The site on YALI0D06578p, a protein from Saccharomycetales, posed a mixed chemical problem. Its strands offered backbone hydrogen-bonding groups among aromatic, sulfur-containing and basic side chains, while its helices set acidic residues beside aliphatic ones. A binder therefore faced polar and nonpolar surfaces side by side.

Target sequence: MSKGPNANADFQNQYNAFKESLQQLSRKIGEIEGESEEHKLVLETLQPMADDRKCFRMIGGVIVEKNVKDVQKDLETNFEQLKKVTDQLMQQYAKVQKEMKDWQVKNNVKVVQQ

Starting nanobody (VHH): QVQLQESGGGLVQAGGSLRLSCAVSGSTLRLHDMDWYRQAPGKQRELVASLKADGTINYADSVKGRFTITRDNAKNTVYLQMNSLKPEDTAVYYCHAAVFLAARSGVALTYWGQGTQVTVSS

Backbone model:
Amino acid sequence: MSKGPNANADFQNQYNAFKESLQQLSRKIGEIEGESEEHKLVLETLQPMADDRKCFRMIGGVIVEKNVKDVQKDLETNFEQLKKVTDQLMQQYAKVQKEMKDWQVKNNVKVVQQ
Amino acid sequence: QVQLQESGGGLVQAGGSLRLSCAVSGSTLRLHDMDWYRQAPGKQRELVASLKADGTINYADSVKGRFTITRDNAKNTVYLQMNSLKPEDTAVYYCHAAVFLAARSGVALTYWGQGTQVTVSS
Repeated sequence: MSKGPNANADFQNQYNAFKESLQQLSRKIGEIEGESEEHKLVLETLQPMADDRKCFRMIGGVIVEKNVKDVQKDLETNFEQLKKVTDQLMQQYAKVQKEMKDWQVKNNVKVVQQ
Repeated sequence: QVQLQESGGGLVQAGGSLRLSCAVSGSTLRLHDMDWYRQAPGKQRELVASLKADGTINYADSVKGRFTITRDNAKNTVYLQMNSLKPEDTAVYYCHAAVFLAARSGVALTYWGQGTQVTVSS
């Protein structure tokens, strides 16, 4: 056991930093996955409609008139970008999780529930 | 299965009042732009009143001062209060609205209601 109060507080701060990073990544992943699911549902709704049917897109707080074909193209592009962001966040989550595990093993840190 | 349904039409004497309602079903999302149109027999459909999402309101010159468009966001409903009605106001009145399909995709479609008859007798 460490006898220095600064050493114990330092380990607790490092553990809390890892935990906070994982929580932030988890929340972001959930947010992006929810947005992806909404894009998918809208694309399914638009699929049987005529290509020239009038739609509106809100882009940065501005409403733009478009047709179904153009909106589908926009949403497909956004959906693919959301998939890429999800993959990147999941990779980052796995990296932080591995760093935390390696740090715990290296420093013989044991988590005590309070 | 977004649907717009008008109600409140009917027969009224000249000088009278009616209040039309347009209710949205199949979506819990906020309405965007809302319009009332009318079509008299043998005439083209014409815009009567518009209420944009930013709160901007426009009226046809023929109804200014007599008609008022309002909305109730909690009920997802738009209204047309029609006062001082004239025989020239006789028409089928249609609701036309843009409705968002989802909160985060930013996509809205326009829908027409089925219409409600307003008849103003002299």

The structures and binding outcomes described here were all computed predictions, not measured results. Residues were numbered sequentially along each chain, without an antibody numbering scheme. Each step edited the best design so far, called the template. In the starting model, the nanobody met the target almost entirely through CDR3, joined by H32 of CDR1.

Step 1 made the CDR3 edit L109G, which ranked worse. The leucine had rested against target L46, M49 and C55, whereas the glycine variant could not be placed reliably on the target. Removing the side chain probably left that nonpolar patch uncovered and may also have loosened the loop. The starting design remained the template.

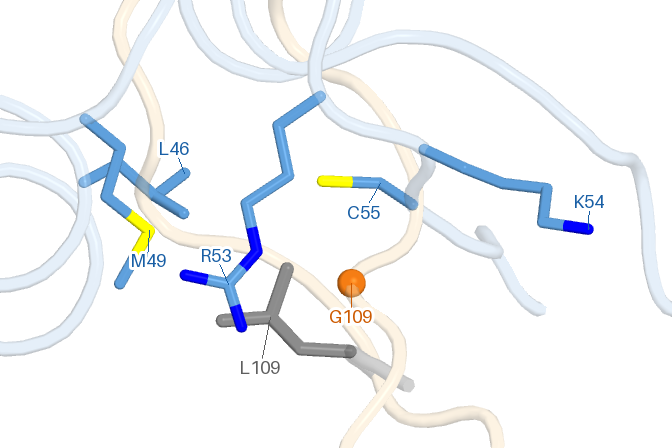
L109G laid onto the earlier design's pose, with the old side chain in gray, the new residue in orange, and target L46, M49, R53, K54 and C55 in blue. Throughout, dashed lines are the polar contacts of just the one model drawn; the text follows the consensus of the predictions, so the two can differ.

In step 2, H32M in CDR1 was disfavored by the calculation. Histidine had touched target I63, and with methionine no dependable binding geometry emerged. Methionine is a reasonable partner for isoleucine, so a flat ring may have mattered more here than hydrophobicity. The edit was dropped.

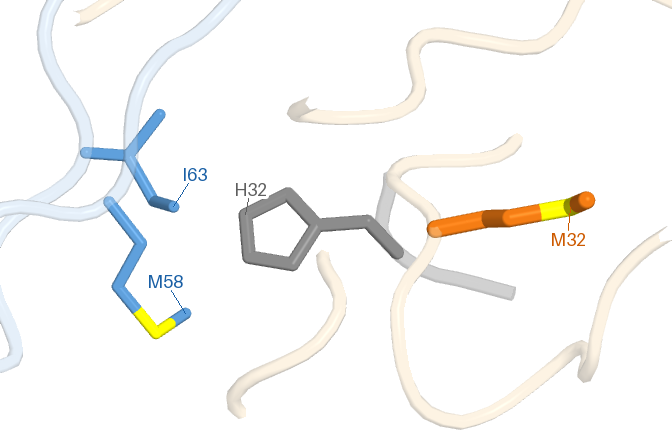
H32M overlaid on the earlier design's pose, beside target M58 and I63.

G106L, the CDR3 edit of step 3, was predicted to impair binding. The glycine backbone had hydrogen-bonded to the backbone of target M58, on a strand. The leucine variant's placement was too uncertain to show whether that bond survived. A branched, nonpolar side chain may have been awkward so near the strand, and glycine was kept.

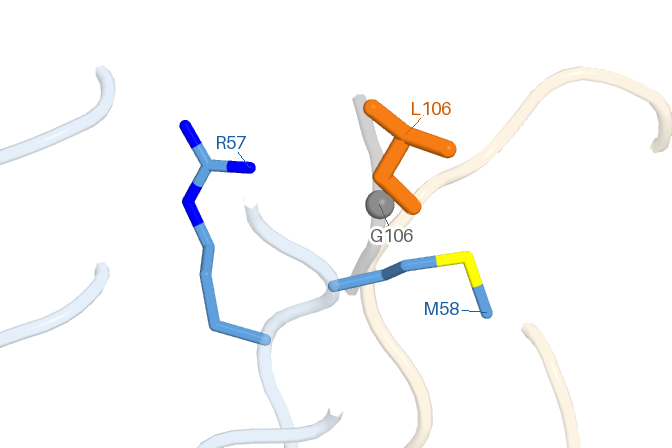
G106L with target R57 and M58.

Step 4 introduced A108L in CDR3, and the variant was superior by the score. Like alanine, leucine paired its backbone with that of target F56 and lay against the same residue. Binder A98 meanwhile lost its contact with F56. The larger side chain plausibly covered more of the aromatic ring while preserving the backbone pairing. This variant became the template.

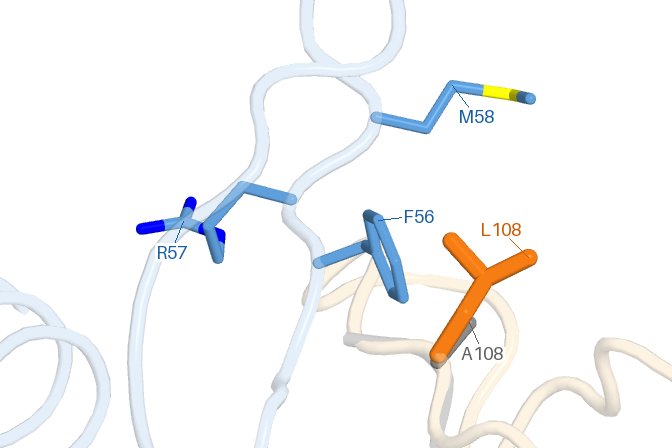
A108L with target F56, R57 and M58.

Step 5 combined A98L, A102S and S105T, all in CDR3, and ranked better. Leucine at binder position 98 reached target F56, which the alanine had stopped touching. Serine at 102 stayed against target E38 and added a hydrogen bond to it, something alanine's methyl group cannot do. Threonine at 105 kept the backbone hydrogen bond to target R57 and gained contact with target E38 and H39. Binder R104 gave up its backbone hydrogen bond to E38.

Each new interaction made chemical sense, but the edits arrived together and none could be credited alone. All three were carried forward with A108L as the new template.

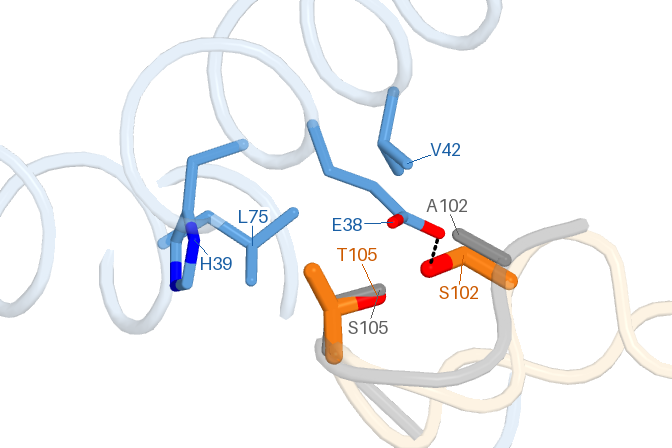
S105T and A102S with target E38, H39, V42 and L75.

In step 6, K52T in CDR2 left the ranking essentially unchanged. Neither residue made lasting contact with the target, which probably explained why removing the charge mattered little. Binder T110 lost its backbone hydrogen bond to target R53 at no evident cost. The edit was not retained.

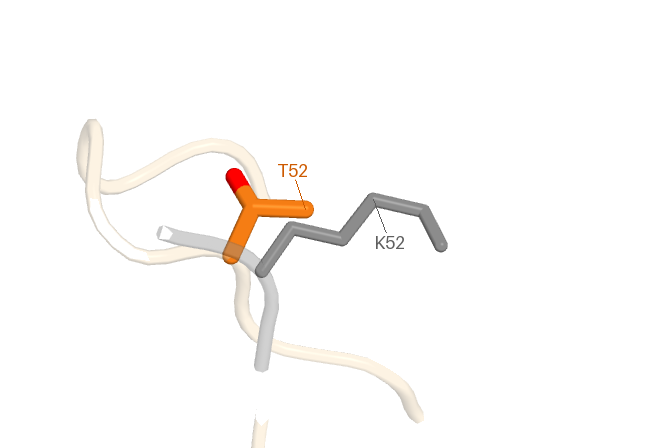
K52T, with no target residue close enough to be drawn.

Step 7 tried F100W in CDR3, which scored about level with the template. Both rings leaned on target M58, a common pairing of an aromatic group with methionine, and binder T105 gained a contact with target L75. Phenylalanine apparently already supplied what this spot could use, and it stayed.

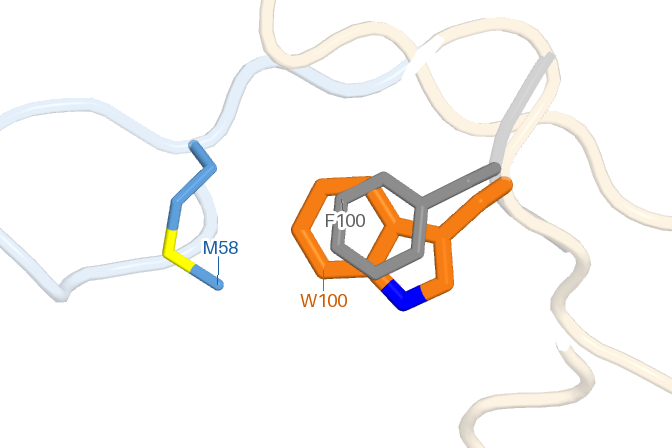
F100W beside target M58.

In step 8, G106K was neither favored nor disfavored by the calculation. Lysine preserved the backbone pairing with target M58 and also rested against that residue. Elsewhere, binder R104 regained its backbone hydrogen bond to target E38, and binder T105 and L108 reached target L75 and R57, respectively. Binder L101, however, slipped away from target T45 and L46.

These gains and losses may have offset each other. Position 106 could evidently hold a side chain, so the earlier leucine result more likely reflected leucine's shape or polarity, or the older template, than a strict need for glycine. The template did not change.

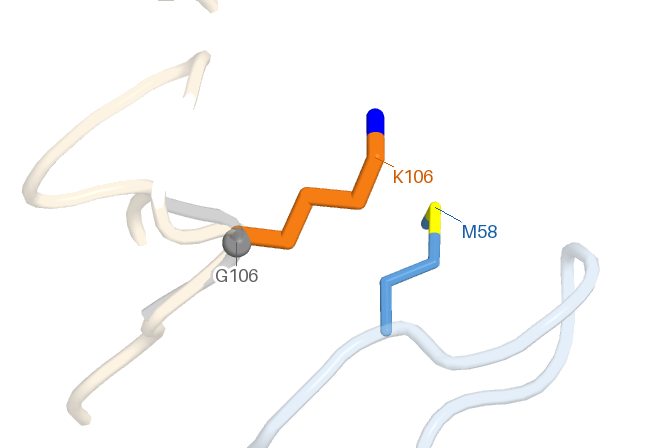
G106K beside target M58.

Step 9 placed H32Y in CDR1, with little predicted effect on binding. Tyrosine kept histidine's contact with target I63 and extended to target M58. Taken with the methionine result, this suggested that a flat ring suited the position, although extra reach brought no advantage. Histidine was retained.

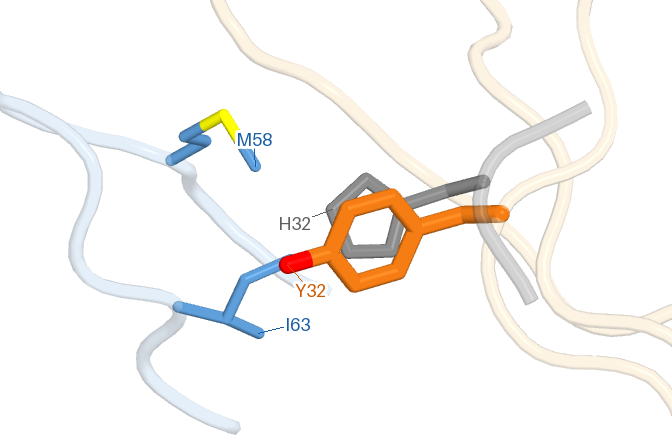
H32Y with target M58 and I63.

Step 10 applied R104M, L108P and Y111D together in CDR3, and the variant was expected to be a far weaker binder. In the template, binder R104 had hydrogen-bonded to the backbone of target E31 and lain along target G34, E35 and E38. Binder L108 had paired with the backbone of target F56 while touching F56 and M58, and binder Y111 had only grazed target R53. The variant had no trustworthy bound arrangement.

Proline lacks an amide hydrogen and fits poorly into paired strands, which made L108P a natural suspect. However, methionine also removed a positive charge beside an acidic helix, and aspartate replaced a ring with a negative charge. The causes could not be separated, and all three edits were discarded.

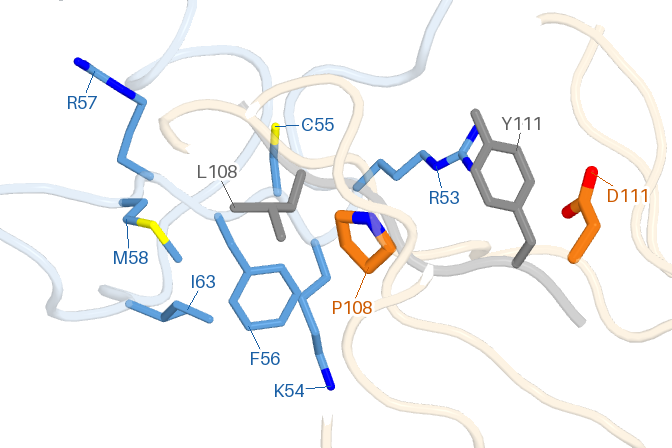
L108P and Y111D laid onto the earlier design's pose, with target R53 through M58 and I63.

In step 11, the CDR3 edit L101R was far inferior by the score. Leucine had nestled against V42, T45 and L46 on a target helix. Arginine still touched V42 and hydrogen-bonded to T45, but no longer met L46. Binder H32 also lost target I63, and binder L109 lost target C55.

Binder R104 gained hydrogen bonds to target G34 and E38 and a salt bridge with E38, yet these did not rescue the design. A charged group on a largely nonpolar helix face probably carried a desolvation cost and shifted the loop. Leucine stayed in the template.

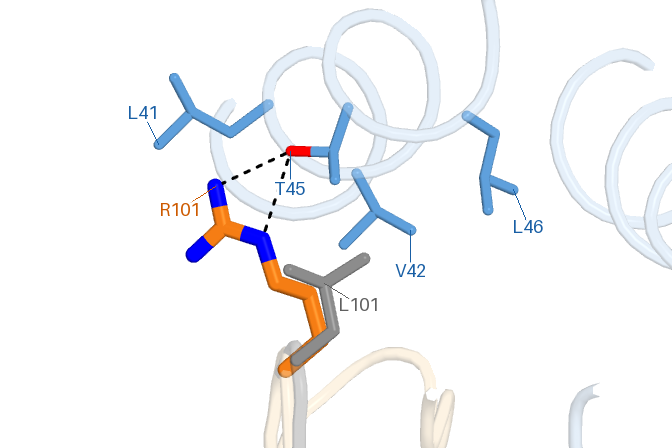
L101R with target L41, V42, T45 and L46.

I57T in the binder's CDR2, tested in step 12, ranked about the same as the template. Neither isoleucine nor threonine engaged the target consistently, in keeping with a position outside the interface. The edit was set aside.

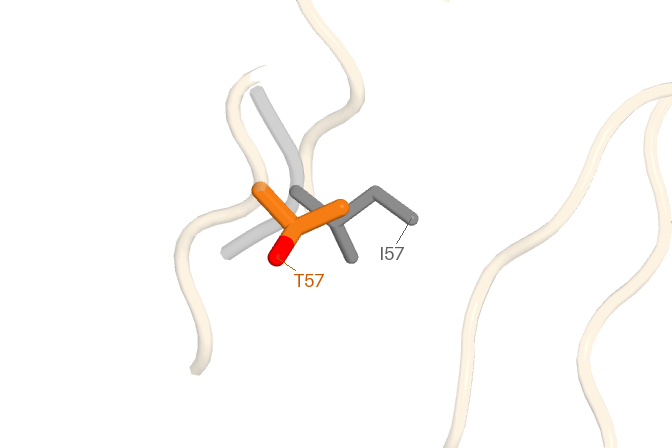
I57T, with no target residue near enough to appear.

Step 13 made A103G in CDR3, and predicted binding hardly moved. Alanine had held no stable contact, and glycine merely brushed target E38. Binder R104 recovered its backbone hydrogen bond to E38 and binder T105 touched target L75, without net benefit. The methyl group seemed dispensable, but the template was left as it was.

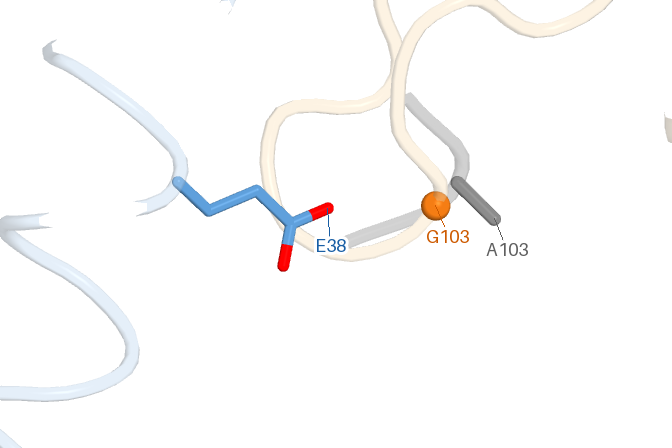
A103G near target E38.

In step 14, V99P in CDR3 was strongly disfavored by the calculation. Neither valine nor proline had a persistent target partner, so direct contacts did not explain the result. Binder H32 lost target I63, while binder L108 and T110 picked up target R57 and K54, respectively. Proline's restricted backbone may have distorted the base of the loop and changed how the contact residues were presented. The edit was rejected.

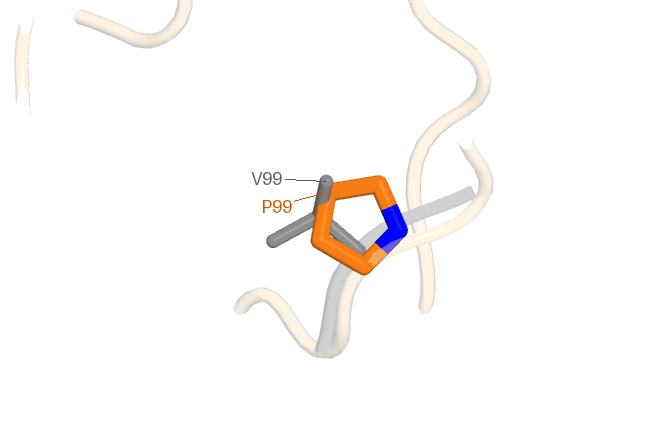
V99P, with no target residue within drawing range.

Step 15 tested L109I, which was neither superior nor inferior by the score. Leucine in this template touched target M49 and C55, and isoleucine kept both while adding target R53. A side chain of equal size and similar chemistry appeared to serve equally well despite its different branching. The template kept leucine.

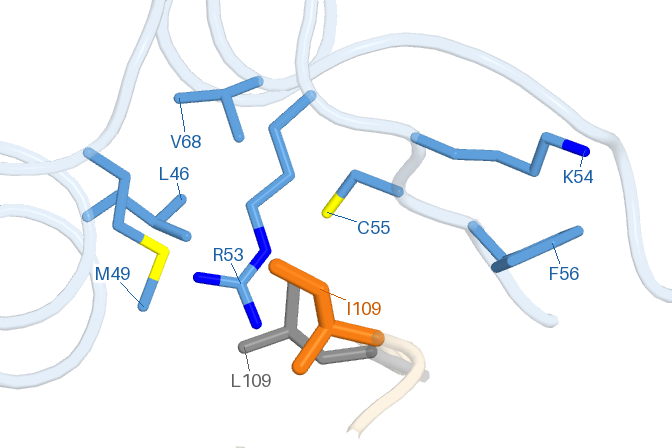
L109I among target L46, M49, R53, K54, C55, F56 and V68.

With G106R in step 16, the ranking was about unchanged. Like lysine, arginine retained the backbone pairing with target M58 and added contact with it. Binder R104 gained hydrogen bonds to target G34 and E38, along with a salt bridge to E38. Long, flexible side chains with charged tips thus seemed tolerated at 106, perhaps because the tips could reach solvent. The edit was not carried forward.

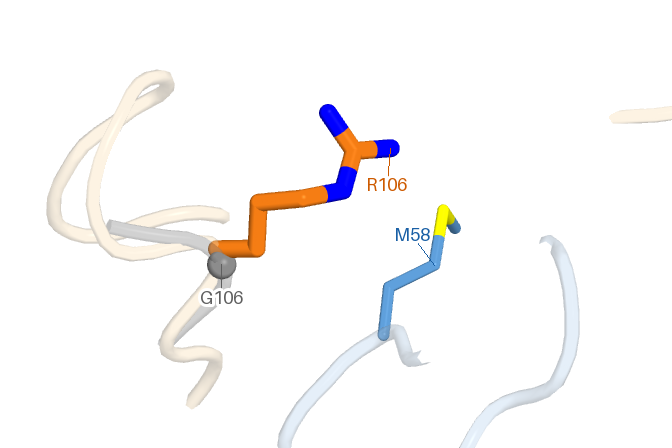
G106R beside target M58.

Step 17 introduced L109Q, which was predicted to improve binding. Glutamine maintained leucine's contacts with target M49 and C55, reached target R53, and formed a hydrogen bond to the backbone of target K54. Isoleucine had also reached R53 without benefit, so the hydrogen bond was the likelier source of the gain. Glutamine apparently supplied the bulk that glycine lacked, plus an amide able to satisfy a backbone group on the strand. The edit was kept.

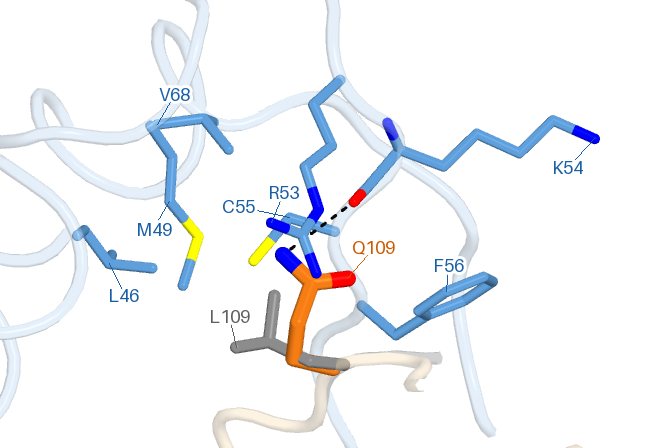
L109Q among target L46, M49, R53, K54, C55, F56 and V68.

The best design overall was that of step 17, carrying A98L, A102S, S105T, A108L and L109Q. It ranked far better than the starting nanobody, and its interface was predicted with moderate confidence.

Final sequence: QVQLQESGGGLVQAGGSLRLSCAVSGSTLRLHDMDWYRQAPGKQRELVASLKADGTINYADSVKGRFTITRDNAKNTVYLQMNSLKPEDTAVYYCHALVFLSARTGVLQTYWGQGTQVTVSS

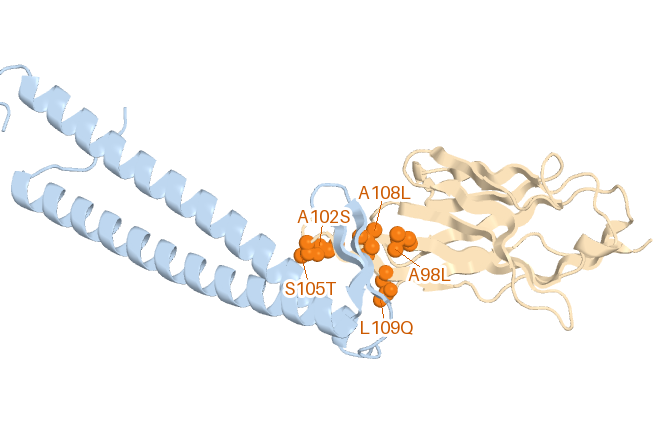
The whole final complex, with the target in pale blue, the binder in pale orange, and side chains that differ from the start as orange spheres.

For this target, the predictions favored a CDR3 that ran along the strand, with the backbones of binder positions 105, 106, 108 and 110 hydrogen-bonded to target R57, M58, F56 and R53, respectively. Nonpolar side chains surrounded that pairing: leucine at 108 over target F56, an aromatic ring at 100 on target M58, and leucine at 101 against the helix. Binder V107, never edited, met target V42, V71 and L75. Position 109 appeared to need enough bulk to cover target M49 and C55 and did best with glutamine, which also bonded to the target backbone. Leucine at 98 with serine at 102 and threonine at 105 was favored as a set, the latter two lying near target E38. Histidine or tyrosine served at binder position 32.

The predictions disfavored arginine at binder position 101, glycine at 109, leucine at 106, methionine at 32 and proline at 99, as well as the combination that put proline at 108. The CDR2 edits made little difference, and extra contacts, even a salt bridge to target E38, did not by themselves signal stronger predicted binding.